# A minibinder against alpha-ribazole phosphatase

The target is an alpha-ribazole phosphatase from Bacteroidia, an enzyme of vitamin B12 biosynthesis. Its binding site is formed mostly by helices and loops, and mixes aromatic side chains with charged groups and exposed backbone.

Target sequence: MKLYLVRHTRVDMPSGICYGQTDVPLAASFETESESVRSRLSKIQFDAVFCSPLSRCIKLGSFLAYQFQLDDRLKELNFGEWEGRTWDTIFESETGQKWFGDYLNEACPNGESYQQMLYRVENFIADLPETDGNILVITHAGVIRAFRVLLKNWPVKKAFDKPVAYGQITIIEKR

Starting minibinder, 63 residues: MGKIRLHFGKNKVSMYEGDKLLAIITFNEKTGKLKLTLKSKRPLTEKEKEILINAAQARYFMS

Backbone model:
């Protein structure tokens, strides 16, 4: 099968605010960015479409006019108690210091480690229908990197060297 | 020997020792790439470099 992984469009948030699973508004460029995504997908037929339930992904899926299934496993990293705080203040905390030293294994307070996110994305992949066709997944940058780790067997540090731009379509072949 | 502090901007994370700017990582929204630039003659330790890289990755790559 071919997986088409789409990152949502730009958000409109104050600089330096932490968010992951908090719903945030989209930037004014939403229609222009979404039209570009629609144009790049317009000739592709999908056997299934999955979408993160976060509003920034749902709005893109609705703009593209697909019938899509919501899946909680496609949400961005859960930053827990840090959601809505500035990254500056998070770094000043002892839990923030530990996490910035090892975000793979350290969980955010009442949130996730990156390893826990890898686990839920792995379970999503395991539940995918068996098909030789195309599957669309509308999700977030951290999740797309998790797909690269899991399906390309890259170390996490290496997977972060490859960019994931807003509205980018990443194609991964799964056997 | 000052306290290490980070400041998270729109497309930039800045690392300070006290009030002295040591380094920045810039994020290019169009390419999605990070670029580390030293701003002081004091080199970063490996731990400081790792923290700055991890902070920029968290800020710009997990959203």
């Amino acid at each position: 099968m071919k997986l088409y992984l789409v990152r949502h469009t730009r958000v409109d948030m104050p600089s330096g605010i932490c968010y992951g699973q908090t719903d945030v508004p989209l930037a004014a460029s939403f229609e222009t960015e979404s039209e570009s995504v629609r144009s790049r997908l317009s000739k592709i037929q999908f056997d299934a479409v999955f979408c993160s339930p976060l509003s920034r992904c749902i709005k893109l899926g609705s703009f593209l006019a697909y019938q899509f299934q919501l899946d909680d496993r496609l949400k961005e990293l859960n930053f827990g108690e840090w959601e809505g705080r500035t990254w500056d203040t998070i770094f000043e905390s002892e839990t923030g210091q530990k996490w910035f030293g090892d975000y793979l294994n350290e969980a955010c307070p009442n949130g996730e480690s990156y390893q826990q996110m890898l686990y839920r994305v792995e379970n999503f992949i395991a539940d995918l229908p068996e098909t030789d066709g195309n599957i669309l997944v509308i999700t977030h940058a951290g999740v797309i990197r998790a797909f690269r780790v899991l399906l390309k067997n890259w170390p996490v540090k290496k997977a972060f060297d490859k960019p994931v731009a807003y509205g980018q379509i990443t194609i991964i072949e799964k056997r | 020997m000052g306290k290490i502090r980070l400041h998270f901007g729109k497309n930039k994370v800045s690392m300070y020792e006290g009030d002295k700017l040591l380094a920045i990582i810039t994020f290019n929204e169009k390419t999605g790439k990070l670029k580390l630039t030293l701003k002081s003659k004091r080199p970063l330790t490996e731990k400081e470099k790792e923290i700055l890289i991890n902070a920029a990755q968290a800020r710009y790559f997990m959203s």

All structures and binding effects described here are computed predictions, and none is a laboratory measurement. Each mutant is made from, and compared with, the current lead, which is initially the starting design. Changes always refer to binder residues.

## The first strand, the tail and the helix

L6Y alters a leucine on the binder's first strand that rests against target F91. The takeaway is that predicted binding deteriorates. Tyrosine still touches F91, but binder F8 trades its contact with target F100 for one with F91. The bulkier ring may nudge its neighbour out of place.

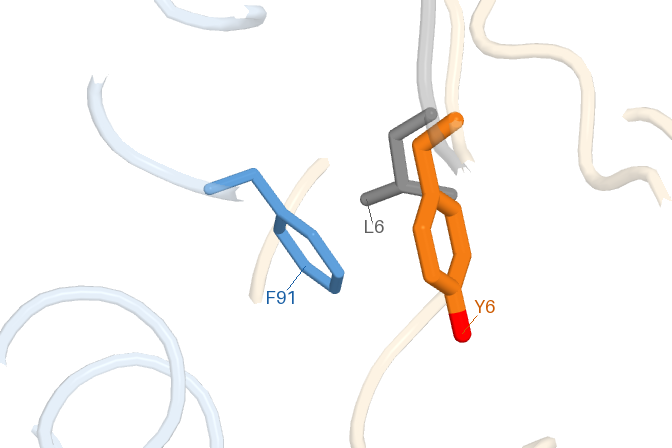
L6Y beside target F91, with the old side chain gray, the new one orange and target residues blue. Here and below, any dashes link polar atoms that lie close in one sampled model; the discussion ignores those that don't recur across predictions.

S63D replaces the C-terminal serine, which hydrogen-bonds to target R7, E76 and A141 and lies against Y19. The bottom line is that predicted binding is essentially unaffected. Aspartate gives up the bonds to R7 and A141 and forms others to target Y19 and Y166, apparently an even exchange.

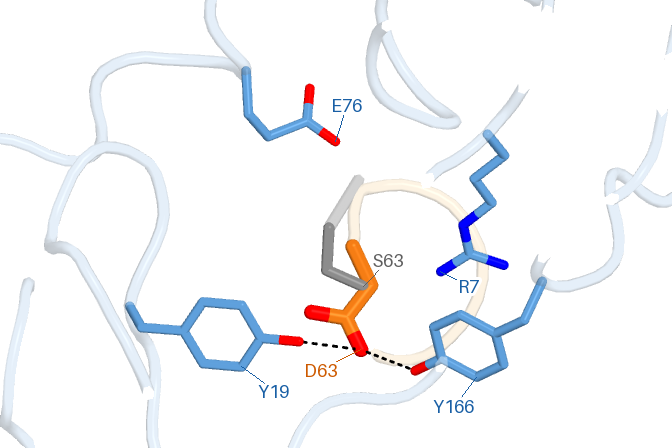
S63D with target R7, Y19, E76 and Y166.

N54L changes a helix residue that bonds to the backbone of target F100 and touches Y103. If tested, it should come out about level with the current lead. Leucine meets target W99, F100, Y103 and F160, but its hydrocarbon side chain cannot hydrogen-bond. The added nonpolar contact may just offset that loss.

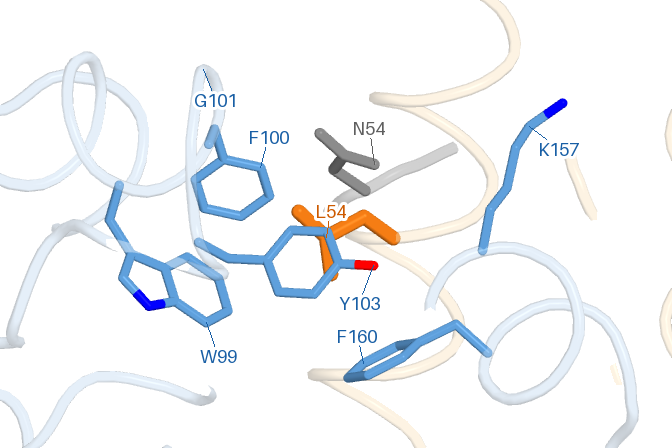
N54L among target W99, F100, Y103 and F160.

K10R affects a loop lysine whose backbone bonds to target S15. Under this change, predicted affinity hardly moves. The bond disappears and the arginine sits near the target's own positively charged R10, yet neither effect seems to matter much.

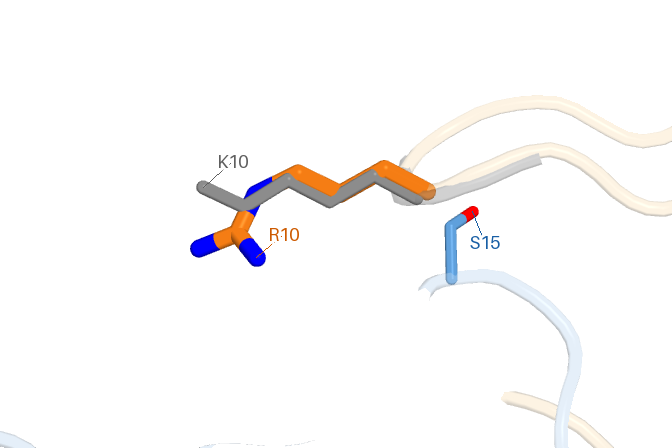
K10R near target S15.

K3E/H7R/A55M changes a loop lysine with no steady target contact, a strand histidine bonded to target D88, and a helix alanine against target F100. This mutant is predicted to bind more weakly than the current lead. E3 stays unengaged, R7 of the binder forms a salt bridge with D88, and M55 reaches target F91 as well as F100. Binder F8, however, loses F100, perhaps crowded out by the methionine.

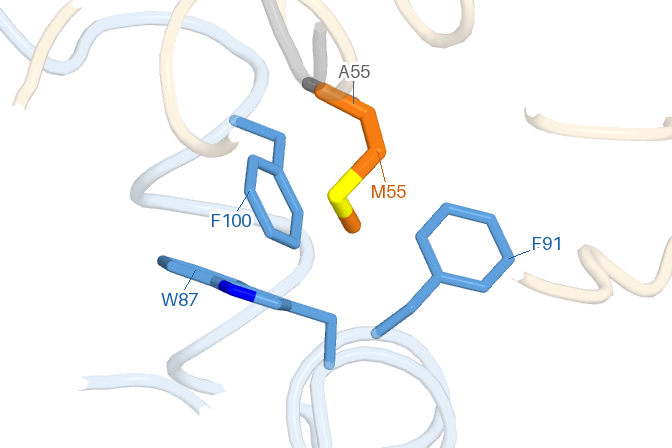
A55M with target W87, F91 and F100.

## The aromatic face and the terminal pocket

A58M lengthens a helix alanine that touches only target W99. The takeaway here is that predicted binding improves. Methionine keeps W99 and adds target Y103 and F160, while binder K47 gains a bond to the backbone of target G101. A flexible, nonpolar chain probably fills space among the rings that alanine leaves empty. A58M becomes the current lead.

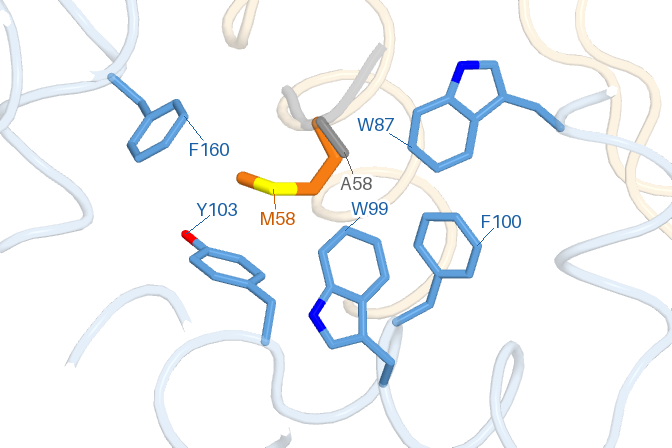
A58M among target W87, W99, F100, Y103 and F160.

Q57H/R59N/S63Q alters two helix residues and the terminus. Binder Q57 contacts target Y103 and F160, R59 lies on target W87, and S63 bonds to target R7, E76 and A141. The bottom line is improved predicted binding. H57 bonds to target D161, N59 keeps W87, and binder M58 now also reaches target W87 and F100. Q63 bonds to the target backbone at I17, Y19 and G20, which plausibly suits an amide able to both donate and accept hydrogen bonds. The individual contributions cannot be separated, and all three changes are carried forward.

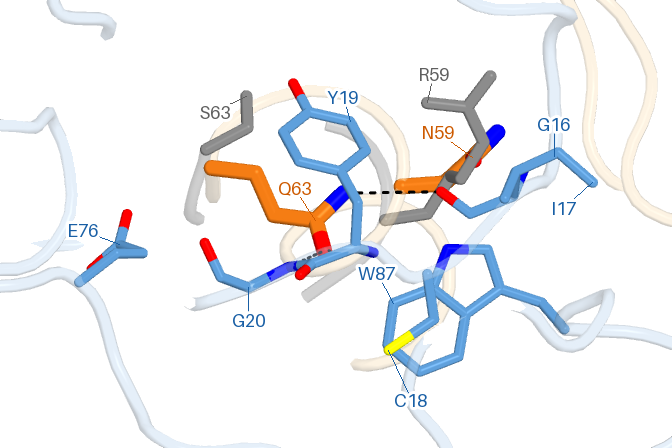
S63Q and R59N with target I17, C18, Y19, G20, E76 and W87.

N54Y/Q63M replaces two amides that bond to target backbone, N54 at F100 and Q63 along the I17 to G20 loop. If tested, it should fall far behind the current lead. Y54 merely touches target Y103, and M63 nestles against target C18, Y19, F79 and W87 without the side-chain bonds. Since N54L earlier shed its bond at little cost, suspicion falls on position 63, although tyrosine's bulk may also contribute.

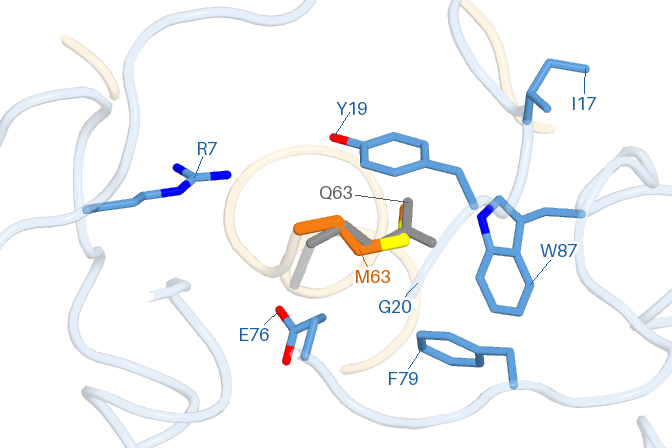
Q63M with target R7, I17, Y19, G20, E76, F79 and W87.

L6Y/I51M/M58L changes three nonpolar residues: L6 on target F91, I51 on F91 and F100, and M58 amid target W87, W99, F100, Y103 and F160. Under these changes, predicted affinity drops sharply. Y6 keeps F91, M51 loses it, and L58 retains only W99 and F100. Branched leucine seems to lack methionine's reach, though L6Y is already unfavorable alone.

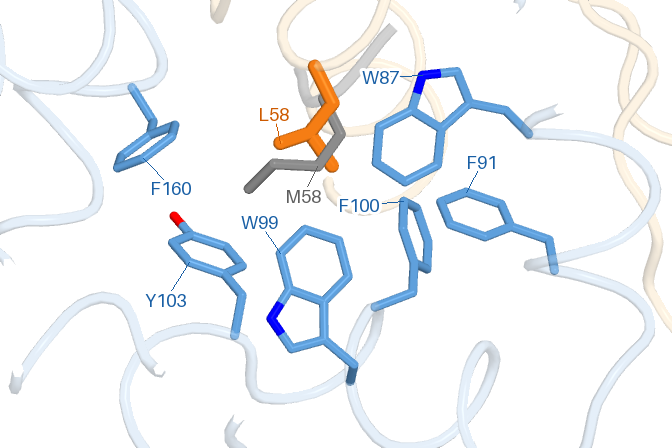
M58L with target W87, F91, W99, F100, Y103 and F160.

## Where strand and helix meet the target

L6Y/F8V changes the leucine on target F91 and a strand phenylalanine that lies against target W87, D88 and F100, its backbone bonded to D88. This mutant is predicted to be a much weaker binder than the current lead. Valine keeps the backbone bond and touches F91 but reaches neither W87 nor F100, and binder H7 loses its bond to D88. Removing the ring probably leaves a gap, compounding the cost of L6Y.

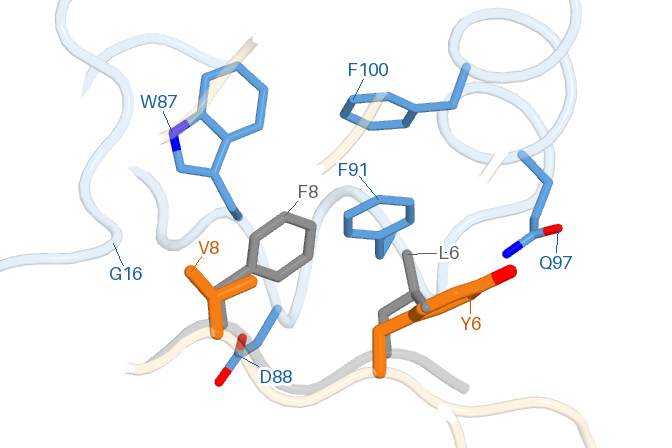
F8V and L6Y with target W87, D88, F91 and F100.

R5W/I53E/A55F changes a strand arginine that grazes target F91, a helix isoleucine with no steady contact, and the alanine on target F100. The takeaway is that predicted binding deteriorates greatly. Neither W5 nor E53 engages the target steadily. F55 touches target W87, F91 and F100, but binder F8 loses F100, and both strand bonds to target D88 vanish. As in the mutant containing A55M, a large residue here may compete with F8 for space.

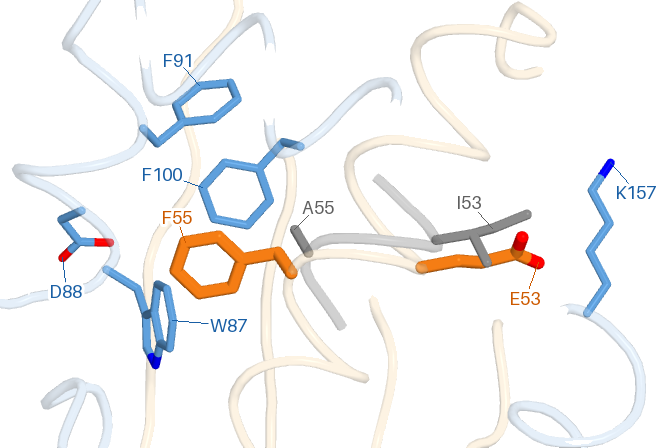
A55F and I53E with target W87, D88, F91, F100 and K157.

F8W/M58R replaces the phenylalanine on target W87, D88 and F100 and the methionine among the target's aromatic rings. The bottom line is poorer predicted binding. Tryptophan keeps the old contacts and adds target F91, but arginine only brushes target F160, and the binder shifts position. A charge is probably unwelcome in this nonpolar hollow, although the larger ring could share the blame.

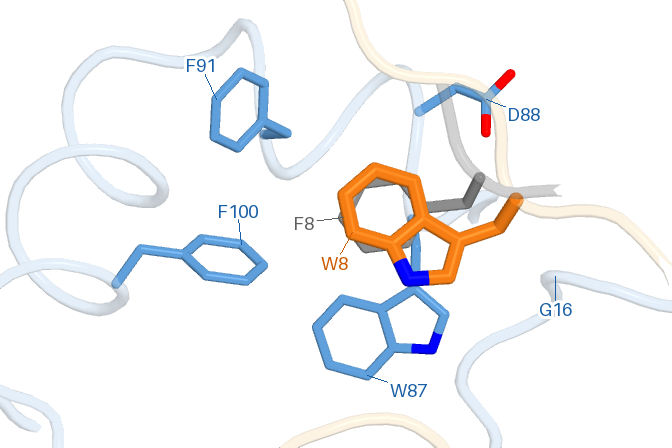
F8W with target G16, W87, D88, F91 and F100.

## The helix end and neighbouring loops

M62F changes a tail methionine lying against target E76, L77, Y114, G142 and F160. If tested, it should come out behind the current lead. Phenylalanine keeps all those partners and adds target F79 and M117, so the contacts do not explain the result. A rigid ring may fit less comfortably than a flexible chain.

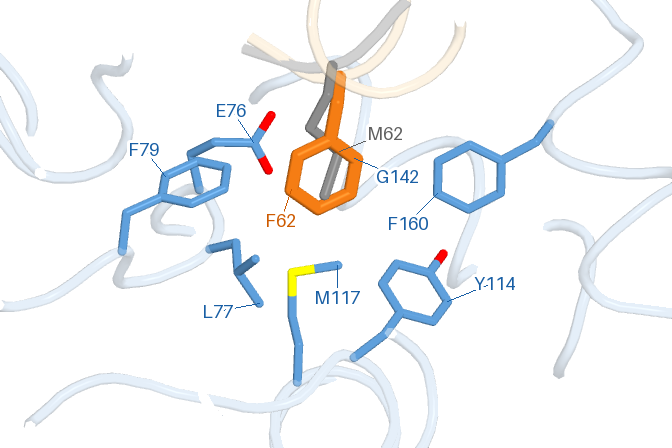
M62F among target E76, L77, F79, Y114, M117, G142 and F160.

I4Y/F61S changes a strand isoleucine on target F91 and a helix phenylalanine that rests on target P163 and bonds through its backbone to target R145. Under this pair, predicted affinity moves downward. Y4 keeps F91 and gains a backbone bond to target Q97, while S61 keeps R145 but loses P163. Uncovering the proline's nonpolar ring is a plausible cost, though neither change is tried alone.

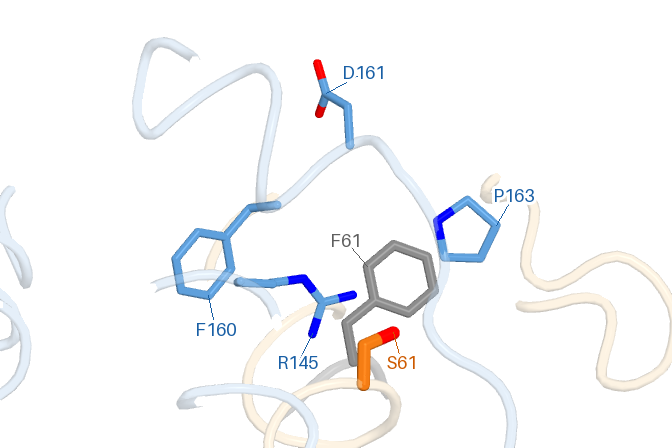
F61S with target R145, F160, D161 and P163.

N11D/G32L changes a loop asparagine with no steady contact and a glycine on the fourth strand that scarcely reaches target P163. This mutant is predicted to bind more strongly than the current lead. D11 remains unengaged, whereas L32 settles on target P163 and A165, and binder M62 gains a backbone bond to target G142. Covering that nonpolar patch is a likely explanation, but the two changes are not separated. Both are carried forward.

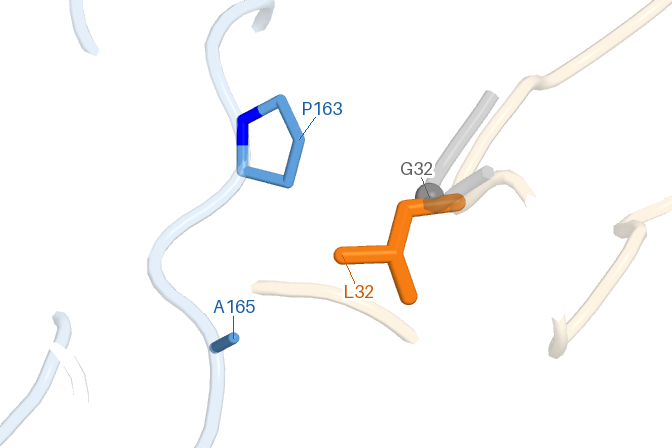
G32L against target P163 and A165.

H57K/M62F/Q63R replaces the histidine on target F160 and D161, the methionine bonded through its backbone to target G142, and the glutamine holding the target's I17 to G20 loop. The takeaway is that predicted binding deteriorates severely. K57 forms a salt bridge with D161, but F62 loses the G142 bond and its contacts with target L77, F79 and Y114. R63 abandons the loop, bonding to target R7 and Y166 through its backbone only. The enlarged tail probably no longer seats properly.

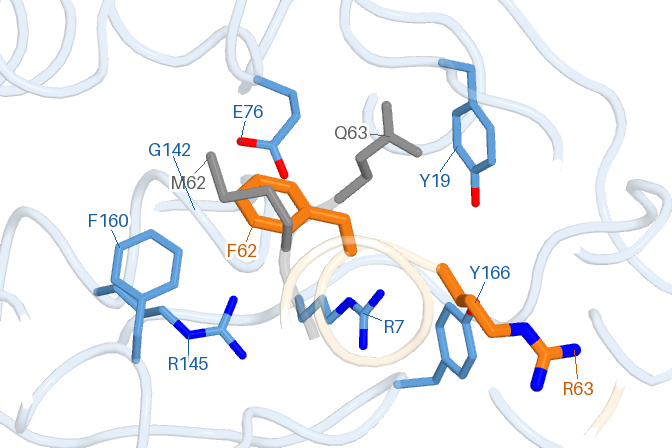
Q63R and M62F, with the old binder laid onto the new pose, near target R7, Y19, E76, G142, F160 and Y166.

## The strand beside target D88

R5G/F8K/A55V changes the arginine grazing target F91, the phenylalanine on target W87, D88 and F100, and the alanine on F100. The bottom line is far poorer predicted binding. G5 still only skims F91 and V55 keeps F100, but K8 touches D88 alone, and both strand bonds to D88 are lost. Lysine seems a poor substitute for the ring, and glycine may also loosen the strand.

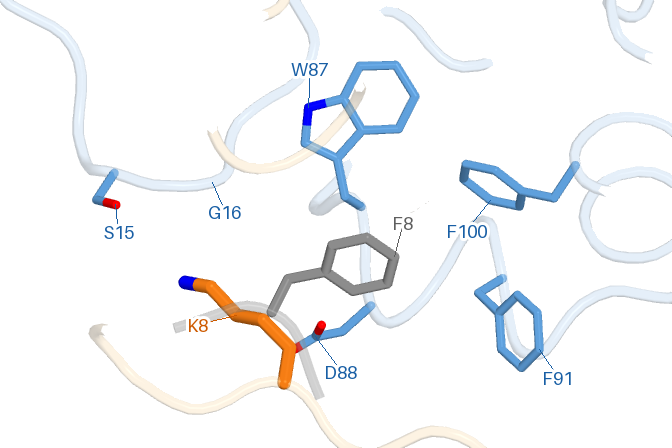
F8K with target W87, D88, F91 and F100.

## What the target wants

The best design carries N11D/G32L/Q57H/A58M/R59N/S63Q. It is predicted to bind far better than the starting design, with a confidently modelled interface.

Final sequence: MGKIRLHFGKDKVSMYEGDKLLAIITFNEKTLKLKLTLKSKRPLTEKEKEILINAAHMNYFMQ

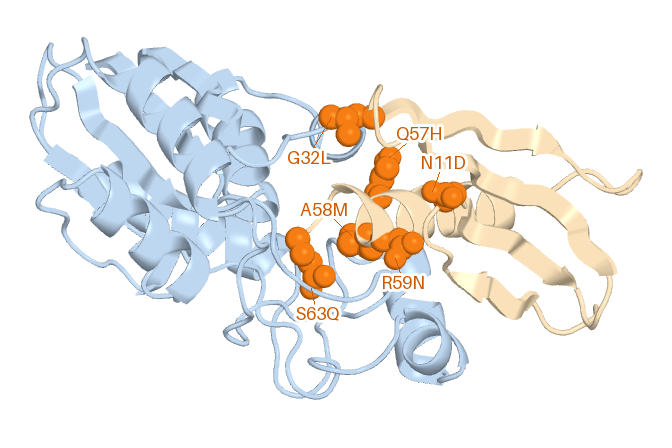
The final complex, with the target pale blue, the binder pale orange and side chains that differ from the start shown as orange spheres.

The predictions favor nonpolar side chains of well-matched size on the target's aromatic face. The clearest case is methionine at binder position 58, spanning target W87, W99, F100, Y103 and F160. Binder F8 covers target W87 and F100, with small A55 apparently leaving it room, while I4, L6 and I51 gather on target F91. Binder L32 and F61 cover target P163, and flexible M62 is preferred to phenylalanine near target L77 and Y114.

Polar contacts complete the favored arrangement: binder Q63 bonds to the backbone of the target's I17 to G20 loop, H7 and the F8 backbone hold target D88, and E29 and E50 pair with target R10 and K157. Binder positions 10 and 54 tolerate arginine and leucine, respectively.

The predictions argue against tyrosine at binder position 6 and phenylalanine at 62. Less directly, because these changes come in combinations, they discourage enlarging 55, replacing F8 or F61, putting leucine or a charge at 58, and placing methionine or arginine at 63. Extra contacts or a new salt bridge do not ensure better predicted binding, especially when neighbouring residues lose their hold.